Researcher: The target is nitrogen regulatory protein P-II from Nitrososphaeria. Its sequence is: MKNIVLKGLIIYVKENNFNAVKQILIDNQVGGITHFDIMGQGPLDREATERIVQGYKTGEKYTPEFARRTRIETIVDDAKAEVIIDALKKDEHIKGKIFTFNVGESHDL

The starting design is a 92-residue minibinder: HNNMKYEVRIFLPSSEILPEYTVYLENKDELDELFSILNKEDIEEKIDELAEFISEHSGEDEDEVREILEELFIKSPKDSWVFLRIIPLEEQ

Where does it sit?

Modeller: Against the target's strands and neighbouring loops. Binder strand 3 pairs with the backbone of target Met39 and Gln41, while binder helix 1 rests on target Phe66. Every structure and outcome here is computed, and none is measured.

Researcher: The first step is V82A with F83Y. Is predicted binding diminished?

Modeller: Yes, greatly. Both positions lie in binder strand 3, where Val82 contacts target Phe66, and Phe83 fits against target Tyr12, Ile38, Gly40 and Arg69. The variant has no reliable placement, so I cannot separate the effects of the shorter side chain and the added hydroxyl.

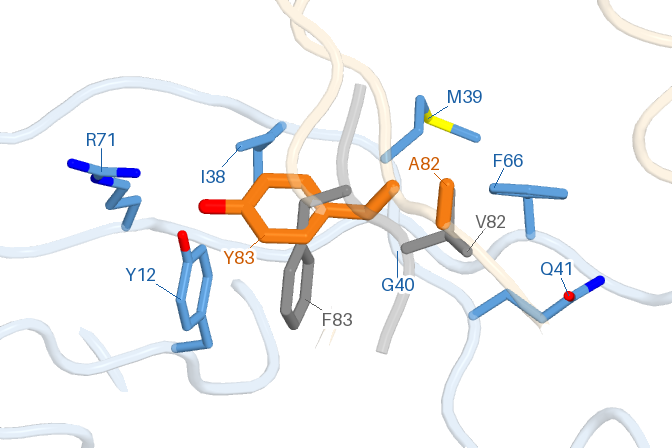
V82A and F83Y overlaid on the earlier pose, with old side chains gray, new ones orange and target residues, including Tyr12, Ile38 and Phe66, blue. In every panel, a dashed line is a polar contact in that particular model; only those that persist from model to model count as bonds in the text.

Researcher: Does F11D with L84D enhance predicted affinity over the incumbent, our best design so far?

Modeller: No, it falls sharply. Binder Phe11, in strand 1, lies against target Ile38 and Arg71, and binder Leu84, in strand 3, against target Phe66. No convincing complex emerges, plausibly because burying aspartate's charge is costly.

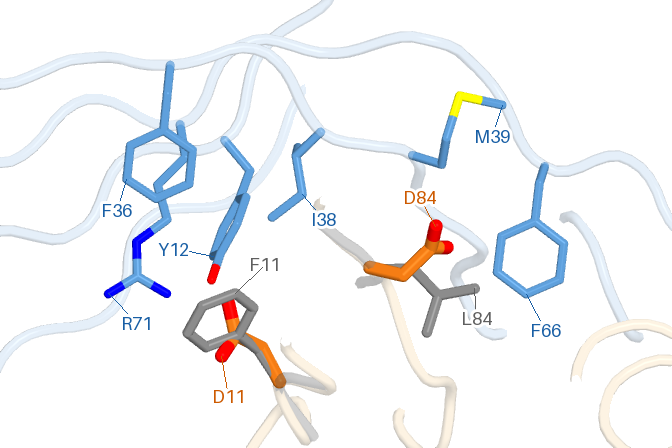
F11D and L84D overlaid on the earlier pose, near target Ile38, Phe66 and Arg71.

Researcher: Is S80K with R85K bad news for binding?

Modeller: Yes, predicted binding suffers badly. Binder loop residue Ser80 hydrogen-bonds to target Arg46, and binder Arg85 lies along target Phe36 and Ile38. A lysine near that target arginine could be repelled, but the variant's placement is too uncertain to tell.

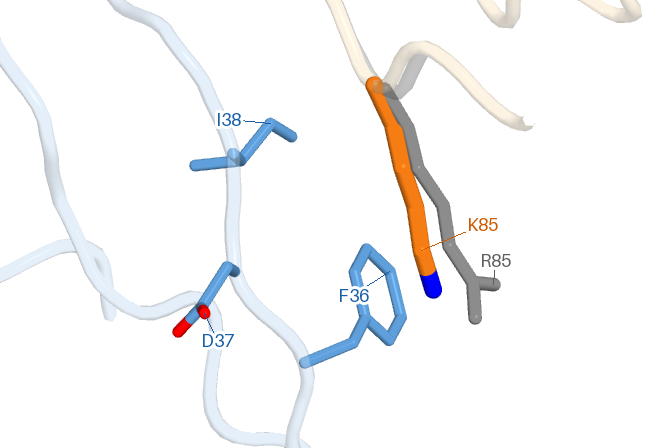
R85K overlaid on the earlier pose, near target Phe36, Asp37 and Ile38.

Researcher: Is the variant with L18N and K78Q a poorer binder?

Modeller: Yes, it is predicted to be far poorer. In the binder's loops, Leu18 covers target Phe99 and Phe101, while Lys78 only grazes target Pro43. No dependable pose remains. I suspect the loss of leucine's hydrophobic contact, though neither mutation is tried alone.

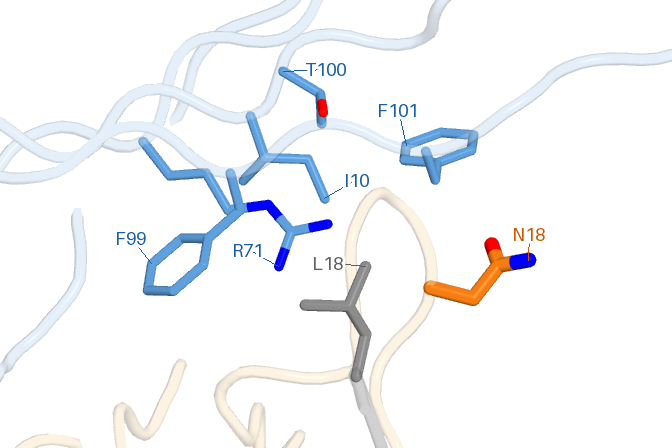
L18N overlaid on the earlier pose, near target Phe99 and Phe101.

Researcher: Does N39T weaken binding?

Modeller: Yes, severely, in the prediction. Asn39, in binder helix 1, meets target Thr63 and Pro64, and with threonine the binder cannot be placed reliably. Branching next to the backbone may suit this helical position poorly.

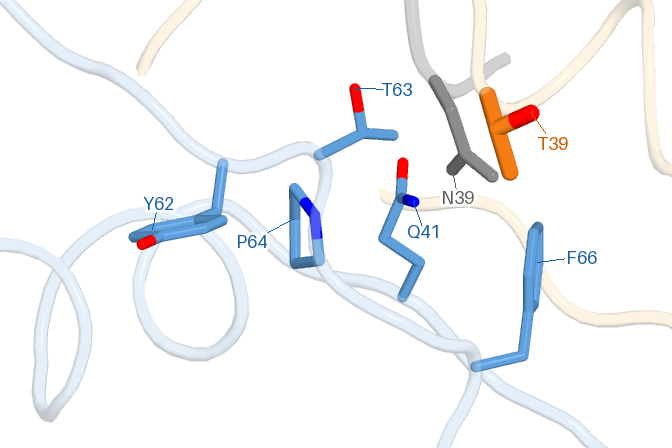
N39T beside target Thr63, Pro64 and Phe66.

Researcher: Is predicted binding diminished with E41R?

Modeller: No, it is enhanced, and this becomes the incumbent. Binder loop residue Glu41 skims target Glu50 and Val53, whereas arginine brushes target Thr49, Tyr62 and Thr63. Binder Trp81 loses contact with target Phe99. These contacts explain little, but replacing a negative charge near target Glu50 with a positive one plausibly helps.

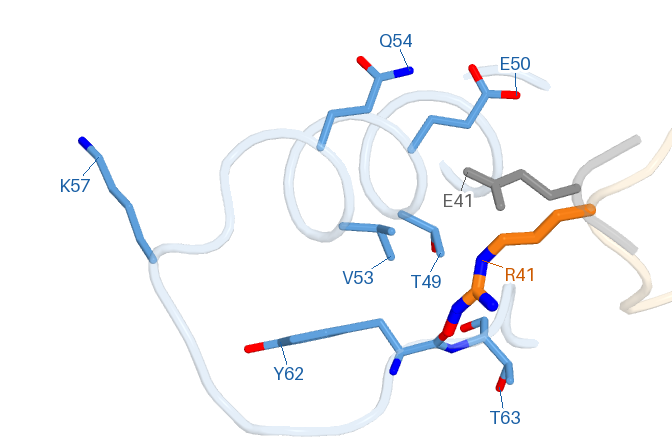
E41R beside target Thr49, Glu50, Val53, Tyr62 and Thr63.

Researcher: Does adding P77L and V82T enhance predicted affinity?

Modeller: No, it is diminished. Binder loop position 77 trades a backbone hydrogen bond to target Arg46 for contact with target Leu44, and binder Ser80 also loses its backbone bond to that arginine. Binder Thr82 keeps valine's strand pairing and contact with target Phe66, so the disturbed loop may be responsible.

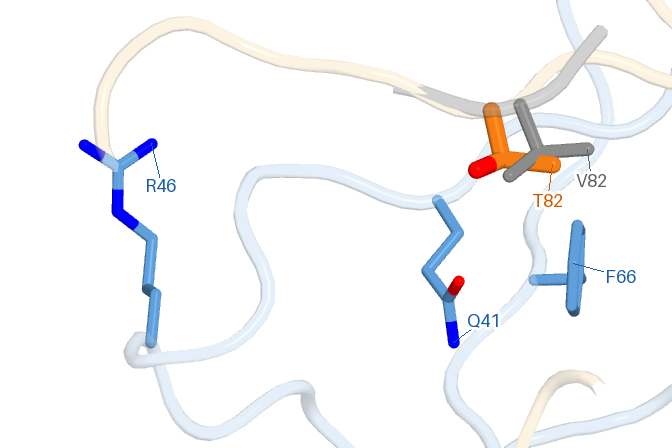
V82T with target Gln41, Arg46 and Phe66.

Researcher: Is P13D bad news?

Modeller: Yes, modelled binding suffers heavily. Binder loop residue Pro13 rests on target Phe99, and the aspartate variant finds no credible pose. A carboxylate is probably a poor substitute for proline's nonpolar ring against an aromatic surface.

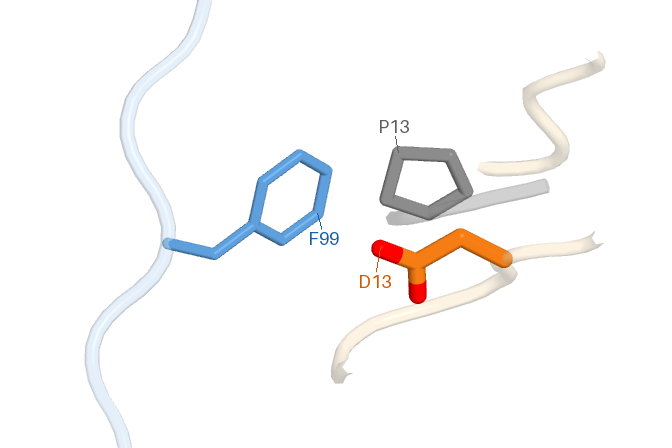
P13D beside target Phe99.

Researcher: Is the N39E variant a poorer binder than the incumbent?

Modeller: Yes, much poorer by prediction. In the incumbent, binder Asn39 hydrogen-bonds to target Gln41 and touches target Phe66. Glutamate exchanges those for contact with target Glu65, so lost interactions and neighbouring negative charges may both contribute.

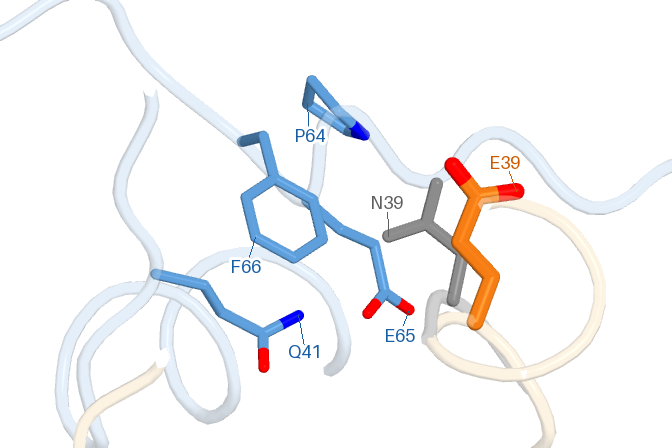
N39E beside target Gln41, Glu65 and Phe66.

Researcher: Does P77Y with W81E weaken binding?

Modeller: Yes, the predicted loss is large, with no trustworthy pose. Binder loop residue Trp81 nestles among target Gln41, Gly42, Pro43, Arg69 and Lys97. Glutamate presumably cannot replace that broad ring despite the nearby positive charges, although changing binder Pro77 may also disturb its bond to target Arg46.

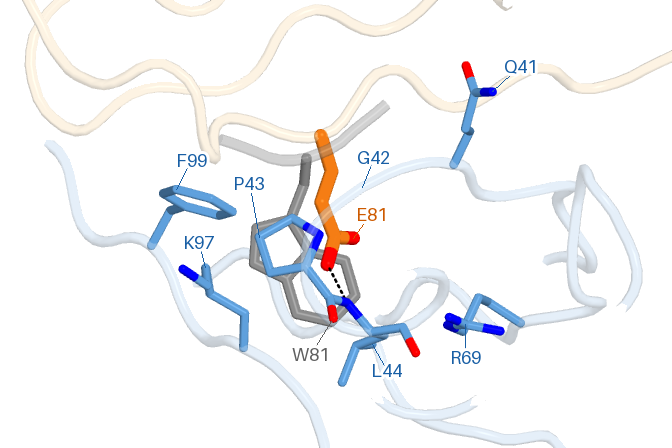
W81E among target Gln41, Pro43, Arg69 and Lys97.

Researcher: Is predicted binding diminished with S80A?

Modeller: Yes, diminished. Binder Ser80 bonds to target Arg46 through both backbone and side chain, while alanine merely grazes target Gln41, Gly42 and Pro43. This single mutation suggests that the hydroxyl helps hold the loop against the arginine.

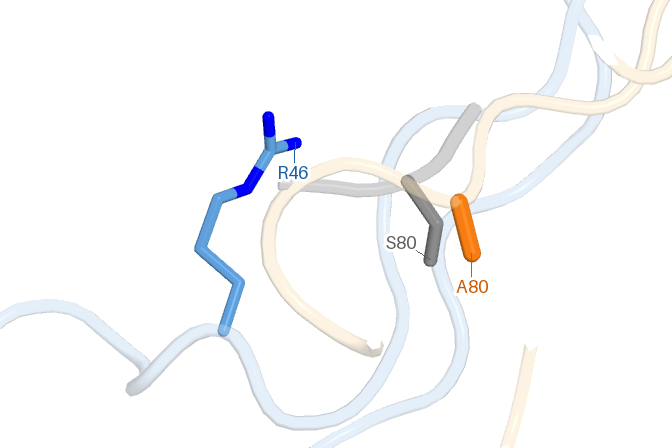
S80A beside target Arg46.

Researcher: Does K78L with V82S enhance affinity over the incumbent?

Modeller: No, predicted affinity drops. Binder position 78 still only brushes target Pro43, and binder Ser82 keeps valine's contacts with target Gln41 and Phe66. However, the binder shifts, and its Leu18 leaves target Phe99. Serine may support the strand less well, but this step does not isolate it.

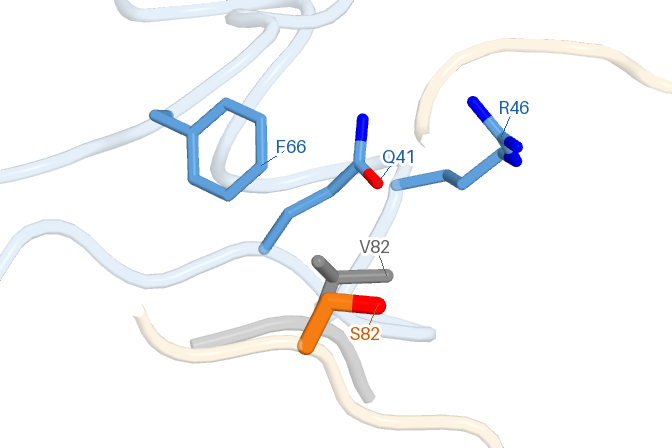
V82S with target Gln41, Arg46 and Phe66.

Researcher: Is L84K with R85F bad news for binding?

Modeller: Yes, very bad news in the prediction, which yields no reliable complex. Binder Leu84 pairs with the backbone of target Met39 and leans on target Phe66, an unpromising setting for a charge. Replacing binder Arg85 over target Phe36 and Ile38 could also contribute.

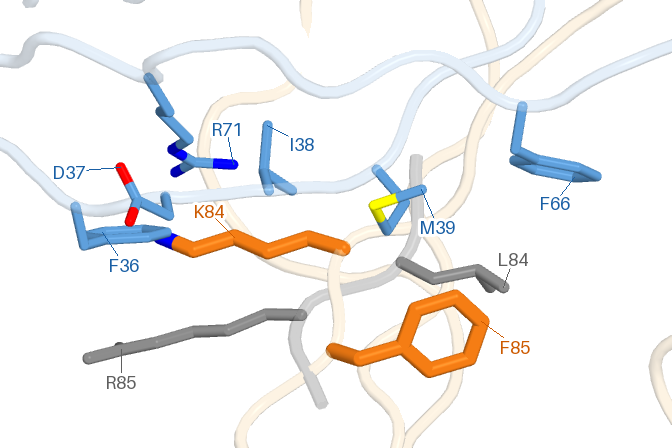
L84K and R85F overlaid on the earlier pose, near target Phe36, Ile38, Met39 and Phe66.

Researcher: Does S80Y with W81E make a poorer binder?

Modeller: Yes, a far poorer one is predicted, with no settled pose. The binder gives up both the serine that bonds to target Arg46 and the tryptophan lying between target Pro43 and Lys97. Both variants containing W81E fare badly, but each carries another mutation.

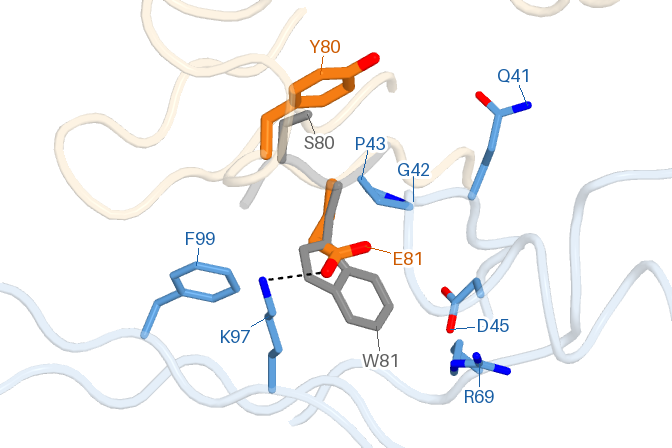
S80Y and W81E near target Pro43, Asp45, Arg69 and Lys97.

Researcher: Does F83Y alone weaken binding?

Modeller: Yes, predicted binding weakens greatly. Binder Tyr83 keeps target Tyr12, Ile38 and Gly40 but loses target Arg69. Binder Trp81 also loses target Gln41 and Arg69, and binder Phe11 loses target Ile38. The extra hydroxyl seems hard to accommodate without unsettling its neighbours.

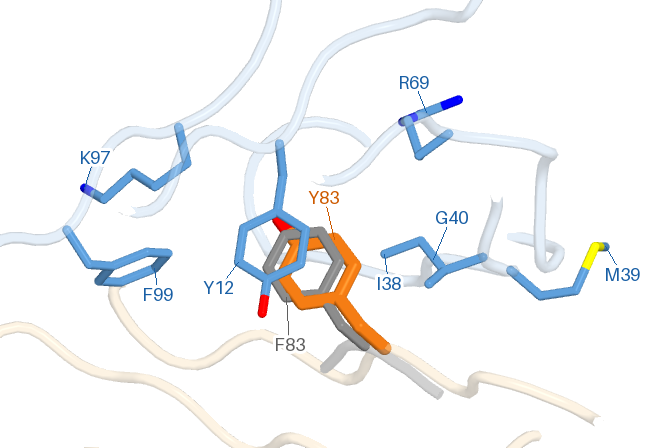
F83Y among target Tyr12, Ile38, Gly40 and Arg69.

Researcher: Is predicted binding diminished with F83P and L84K?

Modeller: Yes, drastically, and the binder's position becomes uncertain. These binder residues normally meet target Tyr12, Ile38 and Phe66, where the strands pair. Proline lacks a backbone amide hydrogen and may distort the strand, while lysine brings charge to a hydrophobic contact.

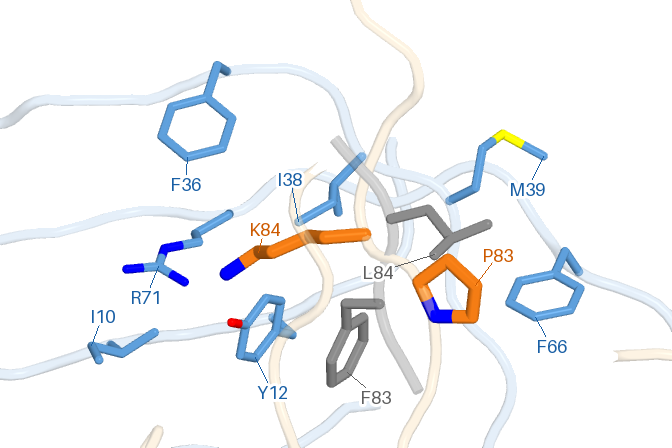
F83P and L84K overlaid on the earlier pose, near target Tyr12, Ile38, Met39 and Phe66.

Researcher: Does K40H with F83A enhance predicted affinity?

Modeller: Yes, and both join E41R in the incumbent. Binder Ala83 keeps target Tyr12 and Ile38, giving up target Gly40 and Arg69. Binder Pro13 gains target Tyr12, binder Leu18 gains target Ile10, and binder Phe11 moves from target Ile38 to Phe36, though binder Ser80 loses its side-chain bond to target Arg46.

Alanine may let the surfaces settle together where tyrosine crowds them. Binder loop position 40 makes no lasting target contact before or after, but histidine could still share the credit.

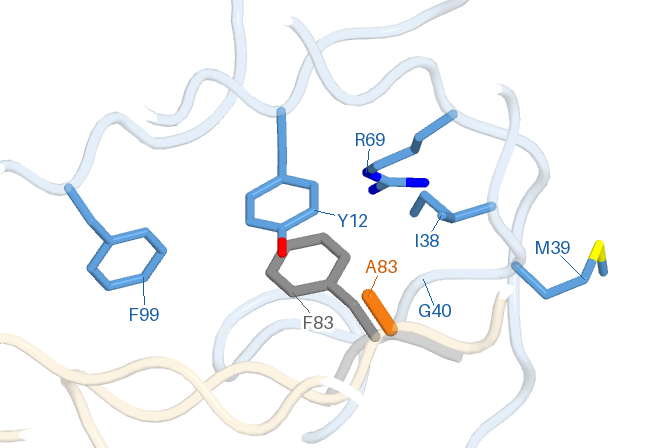
F83A among target Tyr12, Ile38, Gly40 and Arg69.

Researcher: Is P13D bad news on this incumbent?

Modeller: Yes, predicted binding suffers, though less than before. Binder Pro13 touches target Tyr12 and Phe99, while aspartate holds no stable contact. The binder loop rearranges, with Glu16 reaching target Arg71 and binder Ile17 reaching target Glu73 and Phe101. That apparently fails to compensate, especially as binder Leu18 leaves target Ile10 and Phe101.

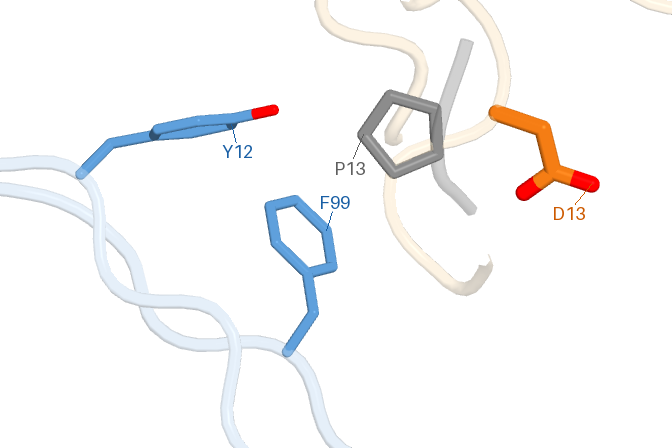
P13D beside target Tyr12 and Phe99.

Researcher: Is the variant with N39E and L50A a poorer binder?

Modeller: No, it is predicted to be better, and becomes the incumbent. Binder Glu39 loses asparagine's bond to target Gln41, but keeps target Pro64 and Phe66, adds target Glu65 and hydrogen-bonds to the backbone of target Phe66. Binder Glu16 and Ile17 engage the target as binder Leu18 withdraws.

Position 50, in binder helix 2, has no persistent target contact either way. Since N39E alone fares badly earlier, its effect appears to depend on L50A, the intervening K40H and F83A, or some combination.

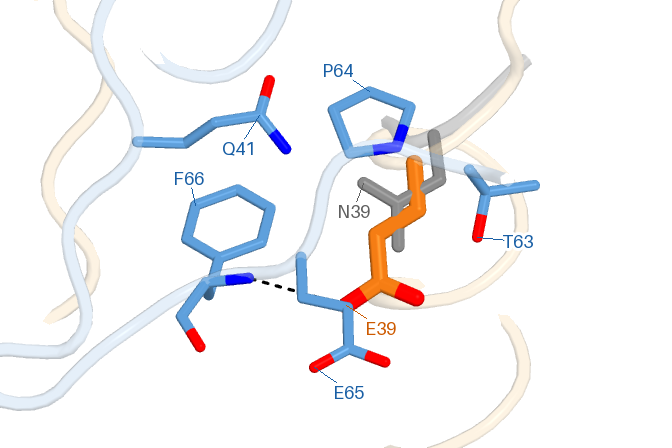
N39E beside target Gln41, Pro64, Glu65 and Phe66.

Researcher: Which design is best overall?

Modeller: The one carrying N39E, K40H, E41R, L50A and F83A. Its predicted binding is far better than the starting design's, and its interface is modelled with confidence. Its sequence is: HNNMKYEVRIFLPSSEILPEYTVYLENKDELDELFSILEHRDIEEKIDEAAEFISEHSGEDEDEVREILEELFIKSPKDSWVALRIIPLEEQ

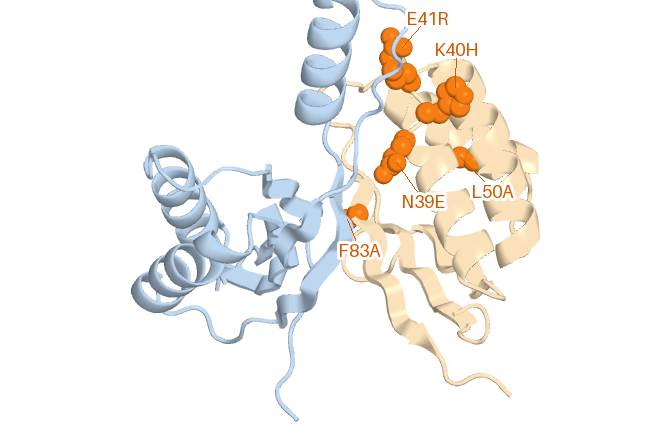
The final complex, with the target pale blue, the binder pale orange and side chains that differ from the start as orange spheres.

Researcher: What does this target want from a binder?

Modeller: The predictions favor a strand paired with target Met39 and Gln41, with hydrophobic binder Val82 and Leu84 joining binder Phe35 and Leu38 around target Phe66. At binder position 83, a small nonpolar residue suffices, at least alongside His40.

Around that core, they favor the binder's broad Trp81 ring, its Ser80 hydroxyl toward target Arg46, and nonpolar loop residues, notably binder Pro13, over target Phe99 and Phe101. Binder position 41 prefers arginine, which forms a salt bridge with target Glu50 in the final model. Binder position 39 does best when it hydrogen-bonds and touches target Phe66, which glutamate manages only in the later setting.

They disfavor tyrosine at binder position 83, threonine at 39, alanine at 80 and aspartate at 13. Paired mutations also suggest avoiding proline in the pairing strand, and polar or charged replacements at binder positions 11, 18, 81, 82 and 84.